# Mutating an antibody Fv against a GNAT acetyltransferase

The target is an acetyltransferase (GNAT) family protein from Flavobacteriaceae.

Target sequence: MTTTTINQFAIKGLGLRSMDKLIHFVKQLNPNKTEELLRNRLSQMLGFDNYQCFGFYKEDKLIGMIGCWTFIKIYSGKQLAIDNVIIDAHLQSKGYGTQLLNLIETWAKNNKYESIELDAYLANNRAHKFYFGRGHKILGFHMYKKLQ

Starting Fv, numbered sequentially along each chain: VH: DVQLQESGPSLVKPSQTLSLTCSVTGDSSFLLKLSWIRKFPGNRLEYMGYVGLGEDDYYNPSLKSRISITRDTSKNQYYLDLNSVTTEDTATYYCANGQLSYWGQGTLVTVSA VL: DIVLTQSPATLSVTPGNSVSLSCRASQSVSNLLHWYQQKSHESPRLLIKAASTRASGIPSRFSGSGSGTDFTLSINSVETEDFGMYFCQQQYGAISTFGGGTKLEIK

In silico complex, binder last:
């Protein structure tokens, strides 16, 4: 099932034919990267079997996106790993994050996922409060080292 | 590992619908997308389209009015329907994953009166 | 549609010699160009992904290069098992397309 709808909100799967729509959001997350680089990276990601993007819609209008990986983890089974979440900047802080997460969780349950994981930056206290309120738990730290 | 196998009729009459099944066995945890590809006489390959988990189905524009790719997750099967076939649809039909790294063995479908 | 033009159509080679196969795209596909081998009565086999990355289990005599519109598959020291069809494929445009193929045959 490629569409999940709750209260005039929906998620719909988006692929390579929707690249121009997806790049609109990816540029907002990555303002210092060229569009050529972002198109290359997202096209590569969409070519993997275990990556998928959803558009987030309100009343048939695209207002955001969410990118997801599928993994099997020894500790958690079939996992949905959320790596990119964006709602248009002028629409943030209006409760849309709750609606998006409800849709994704419903979709994940219907597709037999056993867990959902995501990373939130340490400085993003509003995200931390939001995810704790939804029942998420901290599992560990994301450690980053640039190699190139 | 995942294994893919095509099945269906080997002979279809013009104007009928060609219907094929791709059966998936083995570990399908990462099989989020299923593609159909065909090879014509003369070794030309055509990407027909795919169905994905959480994505809109996508079909080659040359086939969009005639093609449907669907799945039944309870049976771990994927289906290709191609309507209104002509002799030009004679080909070997393959199913494959989204990355095209796992392929079925292919099934030859001949369209003939 | 993005058209992929492969050349030559047929390439005759004595085992032990090296060859290069060309794939040209009608517009840029970045580096999202893949190479497949298909022997008689077999399904296609992925050789090279993303222009230059060998797929798992592919011998090091196979290599790929290029970006944008011009791509090359090289086979160093061709072995008898390498004869067959070779196809390029792009997964950058809205719909994936294949090249017309190059037949590698014994001289």
């Amino acid at each position: 099932m490629t569409t999940t709808t709750i209260n005039q909100f929906a998620i719909k799967g988006l692929g390579l034919r929707s690249m121009d729509k997806l790049i609109h959001f990816v540029k907002q997350l990555n303002p210092n990267k060229t569009e050529e680089l972002l198109r290359n990276r997202l096209s590569q990601m969409l070519g993997f079997d275990n990556y998928q993007c959803f558009g987030f819609y309100k009343e048939d209008k695209l207002i955001g996106m969410i990118g997801c990986w599928t993994f099997i983890k020894i500790y958690s089974g079939k996992q949905l790993a959320i790596d990119n979440v964006i709602i248009d900047a002028h629409l943030q802080s209006k409760g849309y994050g709750t609606q998006l997460l409800n849709l994704i969780e419903t979709w994940a349950k219907n597709n037999k996922y056993e867990s959902i994981e995501l990373d939130a930056y340490l400085a993003n206290n509003r995200a931390h409060k939001f995810y704790f309120g939804r029942g998420h738990k901290i599992l560990g730290f994301h450690m980053y080292k640039k190699l190139q | 590992d995942v294994q893919l196998q095509e099945s269906g009729p080997s002979l279809v009459k013009p104007s009928q619908t060609l219907s094929l099944t791709c059966s998936v066995t083995g570990d399908s945890s990462f099989l989020l997308k299923l593609s159909w590809i065909r090879k014509f006489p003369g070794n030309r390959l055509e990407y027909m389209g795919y169905v994905g988990l959480g994505e809109d189905d996508y079909y080659n524009p040359s086939l969009k009015s005639r093609i449907s790719i669907t799945r039944d997750t309870s049976k771990n099967q994927y289906y290709l329907d191609l309507n209104s076939v002509t002799t030009e649809d004679t080909a070997t039909y393959y199913c494959a994953n989204g990355q095209l790294s796992y392929w079925g063995q292919g099934t030859l479908v001949t369209v003939s009166a | 549609d993005i058209v992929l033009t492969q050349s030559p159509a047929t390439l005759s080679v004595t085992p032990g010699n090296s060859v290069s196969l060309s794939c040209r795209a009608s517009q840029s596909v970045s580096n999202l160009l893949h190479w497949y081998q298909q022997k008689s009565h077999e399904s296609p086999r992925l050789l090279i992904k993303a222009a230059s990355t060998r797929a798992s289990g592919i011998p090091s005599r196979f290599s790929g290069s290029g970006s944008g519109t011009d791509f090359t598959l090289s086979i160093n020291s061709v072995e008898t098992e390498d004869f067959g069809m070779y196809f390029c494929q792009q997964q950058y445009g809205a719909i994936s397309t294949f090249g017309g193929g190059t037949k590698l045959e014994i001289k």

Every structure and outcome here is a model's prediction, plausible but untested by experiment.

## Round 1

Do heavy N97Q and light N31S leave binding better or worse than in the starting design? Far worse, the model predicts. Heavy N97 hydrogen-bonds to target D49, whereas the longer glutamine only grazes it, suggesting that the amide's reach matters. Light S31 loses the asparagine's hydrogen bond to target N40, and neighbouring light S30 also lets go of that residue. The start remains the incumbent.

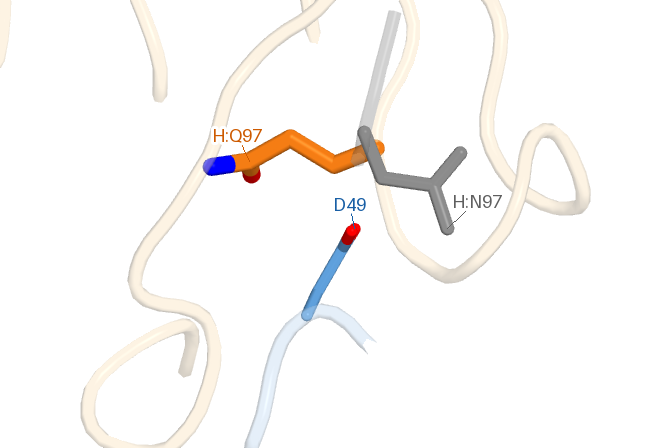
Heavy N97Q beside target D49, with the old side chain gray, the new one orange and the target blue. Dashes in these pictures mark polar contacts in a single prediction; some don't hold up in repeat predictions, and the text doesn't count them.

## Round 2

If we swap in heavy E55Y, G98T and Q99I with light L32E, does the Fv hold on differently? Yes, its predicted hold is far weaker. In the incumbent, heavy G98 and Q99 hydrogen-bond to target D49, heavy E55 meets target L14, and light L32 rests against target S43 and Q44. The variant cannot be placed reliably, so contacts cannot identify the cause.

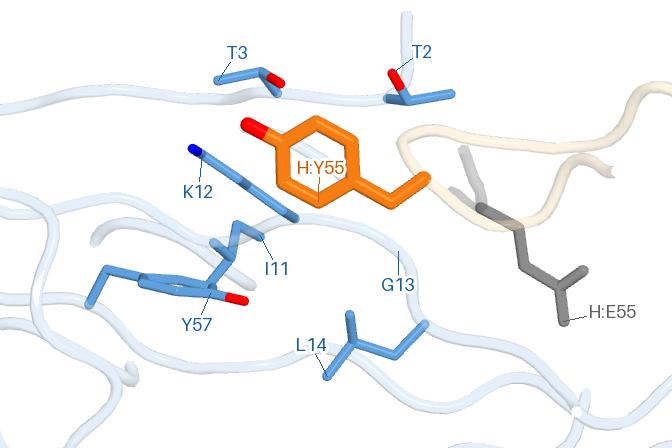
Heavy E55Y, overlaid on the earlier pose, near target K12, G13 and L14.

## Round 3

Do heavy L32A and L53Y with light S30Y and A94M sacrifice binding strength? Yes, a great deal is predicted to go. Heavy A32 gives up leucine's packing against target D49 and N50, and light N31 loses its hydrogen bond to target N40. Yet heavy Y53 reaches target T2 and Q52, light Y30 hydrogen-bonds to target E36, and light M94 meets target L16. New contacts need not make a better design.

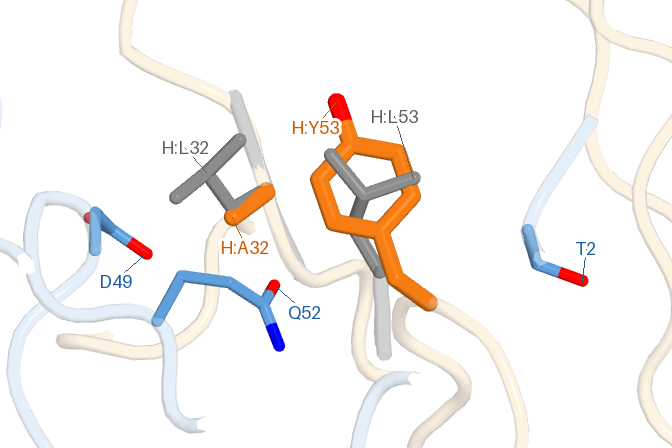
Heavy L53Y and L32A near target T2, D49 and Q52, with the old binder overlaid on the new pose.

## Round 4

Would heavy D56G and G98R be a gain or a loss for binding? A predicted gain, making this the incumbent. Heavy R98 keeps glycine's backbone hydrogen bond to target D49, lies against target G47 and D49, and bonds to the backbone of target L46. A long, positive donor plausibly suits this patch of carbonyls and acid. Heavy G56 forfeits the salt bridge to target R17, but the Fv repositions, and heavy E55 gains a salt bridge to target K12 and a backbone bond with target G13.

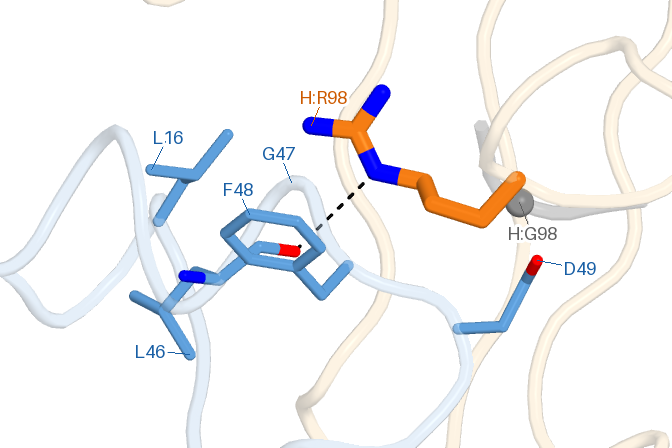
Heavy G98R beside target L46, G47, F48 and D49.

## Round 5

How would heavy L32F and light L32Q change engagement with the target? They strengthen it in the model, and both carry forward. Where heavy L32 only skims the surface, phenylalanine settles against target Q52 and W107, probably because a broad ring fits well beside tryptophan. Light Q32 has less contact with target Q44 than leucine does, so the ring is the likelier contributor, though it is not tested alone.

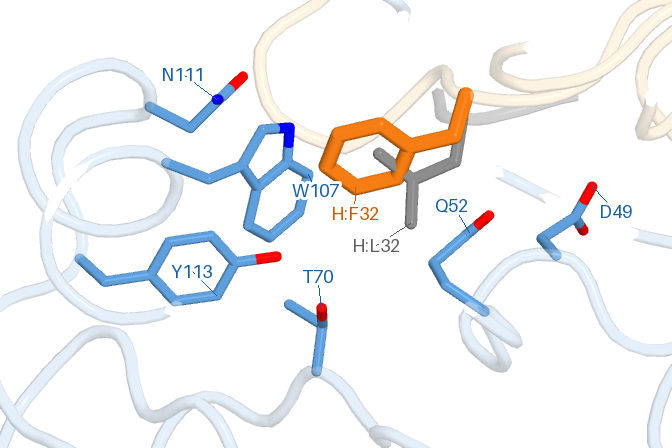
Heavy L32F among target D49, Q52, W107 and Y113.

## Round 6

Is the variant with heavy G54V and R98Y a poorer binder than the incumbent? Yes, it is predicted to be poorer. Heavy V54 presses against target K12, G13, Q52, F54 and W107, but the Fv moves, parting heavy F32 from target W107 and heavy L53 from target F54. Valine may be crowding its neighbours. Heavy Y98 also lacks arginine's bond to the backbone of target L46.

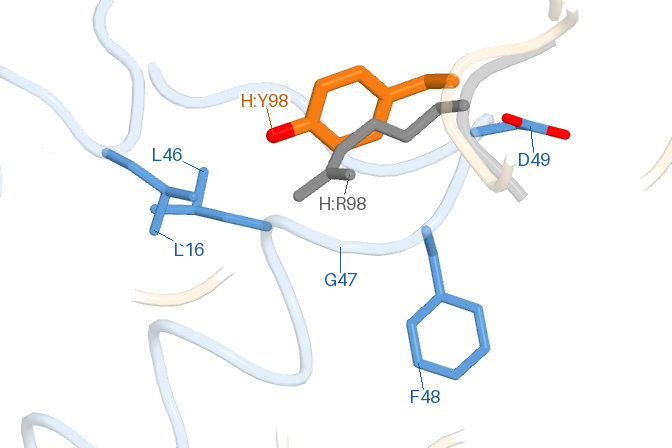
Heavy R98Y beside target L46, G47 and D49.

## Round 7

Do heavy L53F, G54I and N97S with light G93A leave binding better or worse? Far worse, by prediction. Heavy I54 takes over target Q52, F54 and W107 from heavy position 53, whose new ring hardly engages. Heavy F32 loses target W107, and heavy E55 loses target K12, again suggesting crowding. The short heavy S97 drops the hydrogen bond to target D49, while light A93 merely brushes target S43.

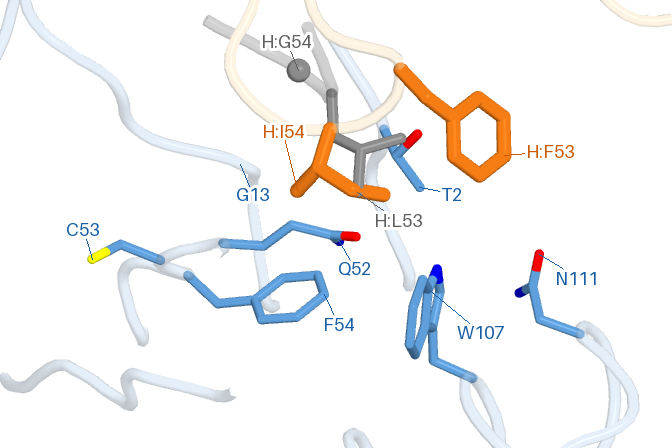
Heavy L53F and G54I near target Q52, F54 and W107.

## Round 8

If we swap in heavy E55D and G56R, does the Fv hold on differently? Yes, its modelled hold weakens. Heavy D55 rests against target T2, losing glutamate's salt bridge to target K12 and backbone bond with target G13, perhaps because it is shorter. Heavy R56 gains a backbone bond to target R17, but in the altered pose heavy D57 loses its salt bridge to that arginine and heavy F32 leaves target W107.

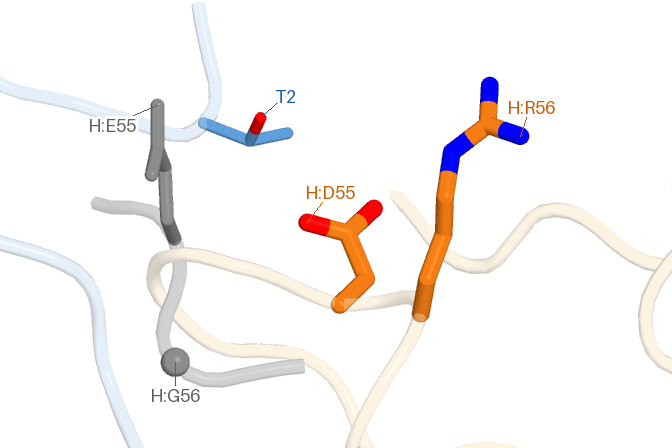
Heavy E55D and G56R near target T2, with the old binder overlaid on the new pose.

## Round 9

Do heavy G56F and Q99T sacrifice binding strength? Yes, predicted strength falls sharply. In the incumbent, heavy G56 skirts target G13 to G15, while heavy Q99 lies against target F48 and hydrogen-bonds to target D49. A bulky ring or a short, branched threonine might disturb these fits, but no dependable structure emerges to show it.

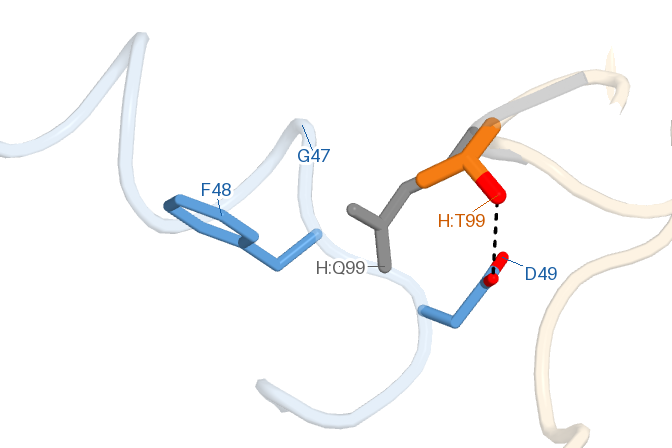
Heavy Q99T beside target G47, F48 and D49.

## Round 10

Would heavy G56D, D57F and Q99E with light Q32R be a gain or a loss for binding? A computed gain, and all four enter the incumbent. Light Q32 only grazes target Q44, whereas arginine lies against it and hydrogen-bonds to target N40 and S43. Its length and donor groups seem well suited to this polar helix.

Heavy D56 fits against target L14 and G15. Heavy F57 stays against target R17 without aspartate's salt bridge, and heavy E55 now pairs with that arginine. Heavy E99 retains packing and a bond to the backbone of target D49 but brings like charges together, so it may be tolerated rather than helpful.

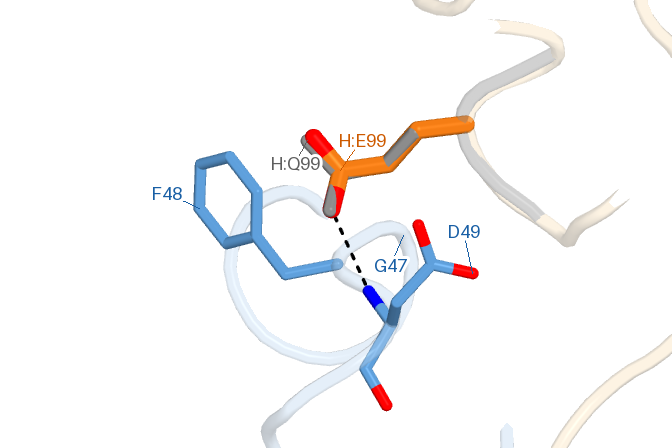
Heavy Q99E beside target G47, F48 and D49.

## Round 11

How would heavy F32Y and light A94L change engagement? Predicted engagement is about the same, so the incumbent stays. Heavy Y32 preserves the ring's contact with target Q52 and W107 and adds hydrogen bonds to target K78 and Y113. Light L94 meets target L16 more fully than alanine does. The new bonds may only repay the cost of shedding water.

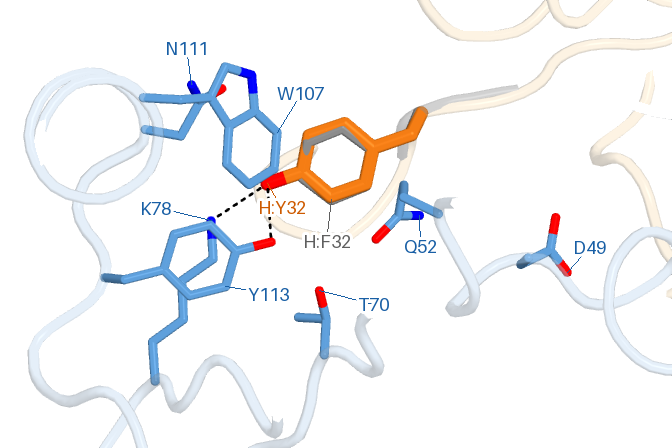
Heavy F32Y among target Q52, K78, W107 and Y113.

## Round 12

Is the variant with heavy F32S, F57Y and E99H plus light R32Q a poorer binder? Yes, the model finds it poorer. The small heavy S32 no longer reaches target Q52 and W107, and light Q32 lacks arginine's bonds to target N40 and S43. Heavy Y57 adds a hydrogen bond to target R17 and heavy H99 removes the like charge beside target D49, but these apparently do not compensate.

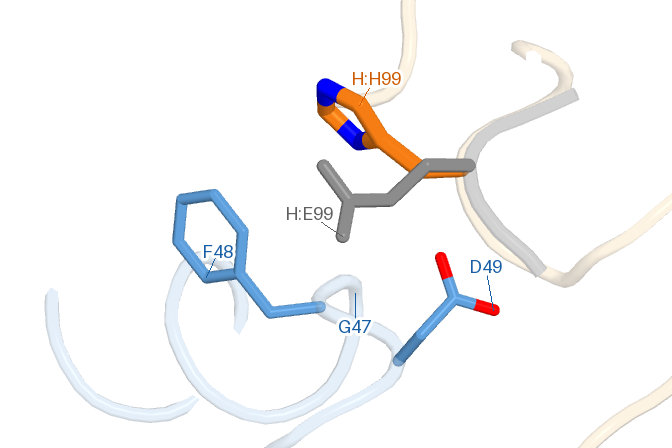
Heavy E99H beside target G47, F48 and D49.

## Round 13

Do heavy K33M, D56T, F57Y and E99K leave binding better or worse? Far worse in the prediction, with no trustworthy placement of the Fv. In the incumbent, heavy K33 donates hydrogen bonds to the backbone of target L46, F48 and Y51, which methionine's side chain cannot do. That is a plausible cause, although the residues facing target L14, R17 and D49 change too. Offering target D49 an opposite charge does not rescue the combination.

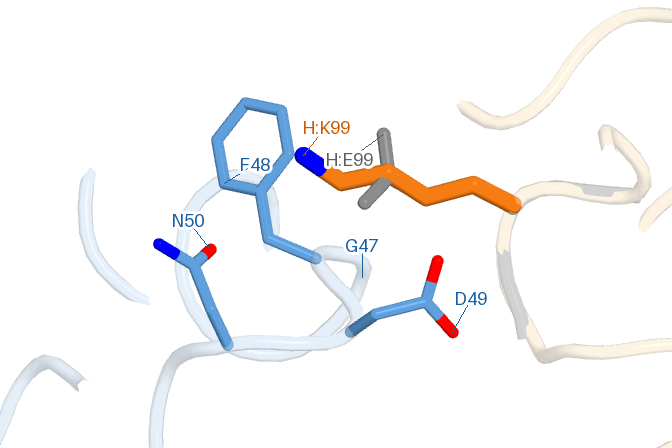
Heavy E99K, overlaid on the earlier pose, near target F48, D49 and N50.

## Round 14

If we swap in heavy F32L and F57T, does the Fv hold on differently? Yes, it is expected to hold less well. Heavy L32 meets target N50 instead of Q52 and W107, and heavy T57 scarcely reaches target R17. Heavy S29 and F30 also lose target K78, and heavy E55 loses its salt bridge to target R17. The rings may therefore help position their neighbours.

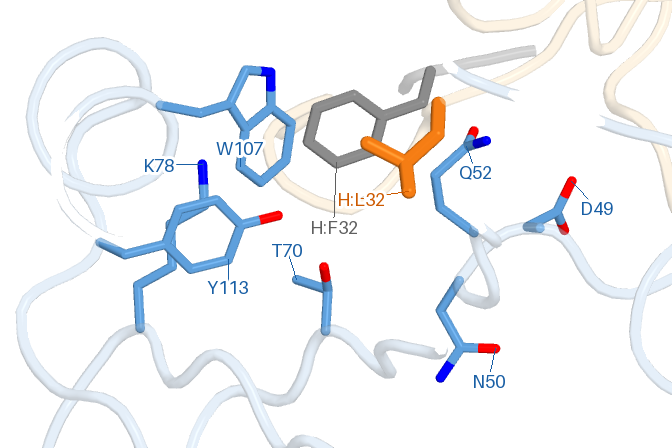
Heavy F32L among target N50, Q52, K78 and W107.

## Round 15

Do heavy S29E and Y58V sacrifice binding strength? No, predicted strength is roughly preserved, and the incumbent stays. Heavy E29 keeps the backbone bond to target K78, which needs no particular side chain, and adds a salt bridge to target K112. Heavy V58 trades tyrosine's contact with target R17 for target L16. Either both positions are tolerant or the effects cancel.

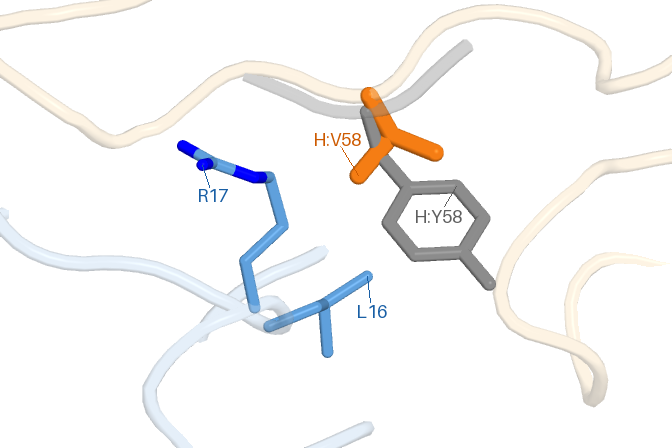
Heavy Y58V beside target L16 and R17.

## Round 16

Would heavy Y50D, L53R and G54S with light R32G be a gain or a loss for binding? A large predicted loss. Heavy Y50 and G54 have little contact in the incumbent, but heavy L53 nestles against target F54 and W107, where a charge probably fits poorly. Light G32 also removes the side chain that bonds to target N40 and S43. The modelled complex is too uncertain to confirm either explanation.

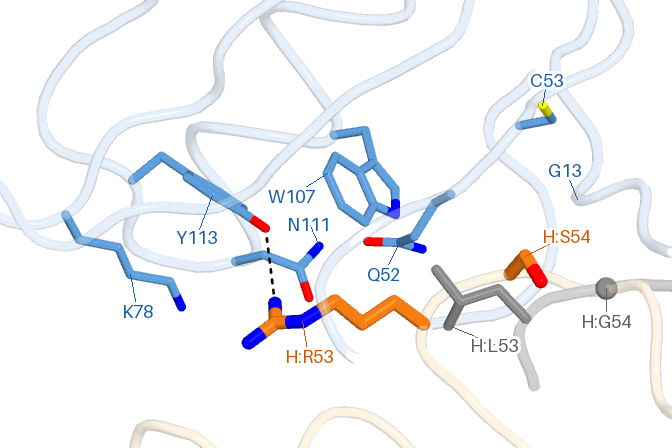
Heavy L53R and G54S near target G13, Q52 and W107.

## Round 17

How would heavy G54R and E55Q change engagement? They weaken it in the model. Heavy R54 adds hydrogen bonds to target T2 and T3, which glycine lacks. Heavy Q55 still hydrogen-bonds with target G13 and R17, but it packs against target L14 instead of K12 and cannot form glutamate's salt bridge. The lost charge pairing may outweigh bonds to a potentially mobile chain end.

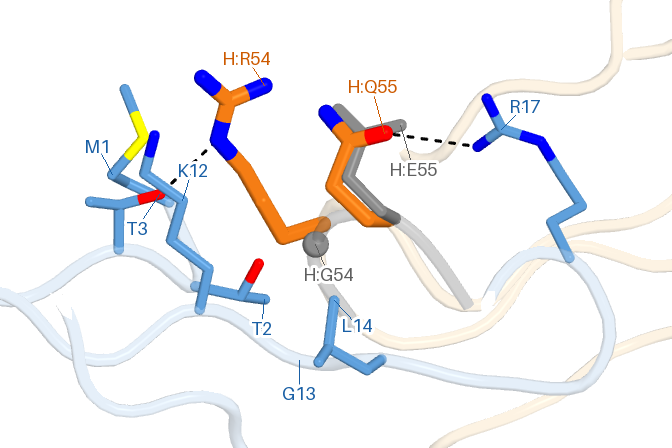
Heavy E55Q and G54R near target T2, T3, G13 and R17.

## What this target wants

The best design comes from round 10 and is predicted to bind far better than the start. It carries heavy L32F, D57F, G98R and Q99E with light L32R, and heavy position 56 is back to aspartate.

Final Fv: VH: DVQLQESGPSLVKPSQTLSLTCSVTGDSSFLFKLSWIRKFPGNRLEYMGYVGLGEDFYYNPSLKSRISITRDTSKNQYYLDLNSVTTEDTATYYCANRELSYWGQGTLVTVSA VL: DIVLTQSPATLSVTPGNSVSLSCRASQSVSNRLHWYQQKSHESPRLLIKAASTRASGIPSRFSGSGSGTDFTLSINSVETEDFGMYFCQQQYGAISTFGGGTKLEIK

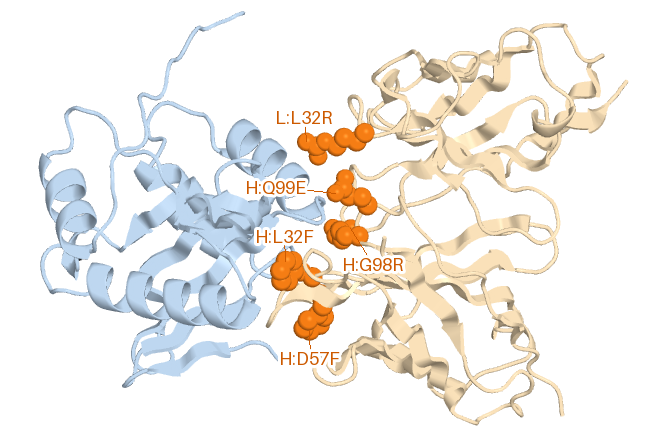
The final complex, with the target pale blue, the binder pale orange and side chains that differ from the start as orange spheres.

Because mutations always arrive together, the preferences at each position are inferences. Around target L46 to Y51, the predictions favor hydrogen-bond donors: lysine at heavy 33, asparagine at heavy 97 and arginine at heavy 98. Beside them, heavy 99 accepts glutamine or glutamate, and light Q91 bonds to the backbone of target G47.

Against target Q52, F54 and W107, they favor an aromatic ring at heavy 32 and leucine at heavy 53, with glycine at heavy 54 leaving room. Target R17 appears best served by glutamate at heavy 55 and phenylalanine at heavy 57, and the target helix from N40 to Q44 by arginine at light 32. Heavy S29 and F30 add support at target K78.

The predictions discourage enlarging heavy 54, shrinking the rings at heavy 32 and 57, and removing the donors around target D49. They favor preserving these anchors over adding contacts that displace them.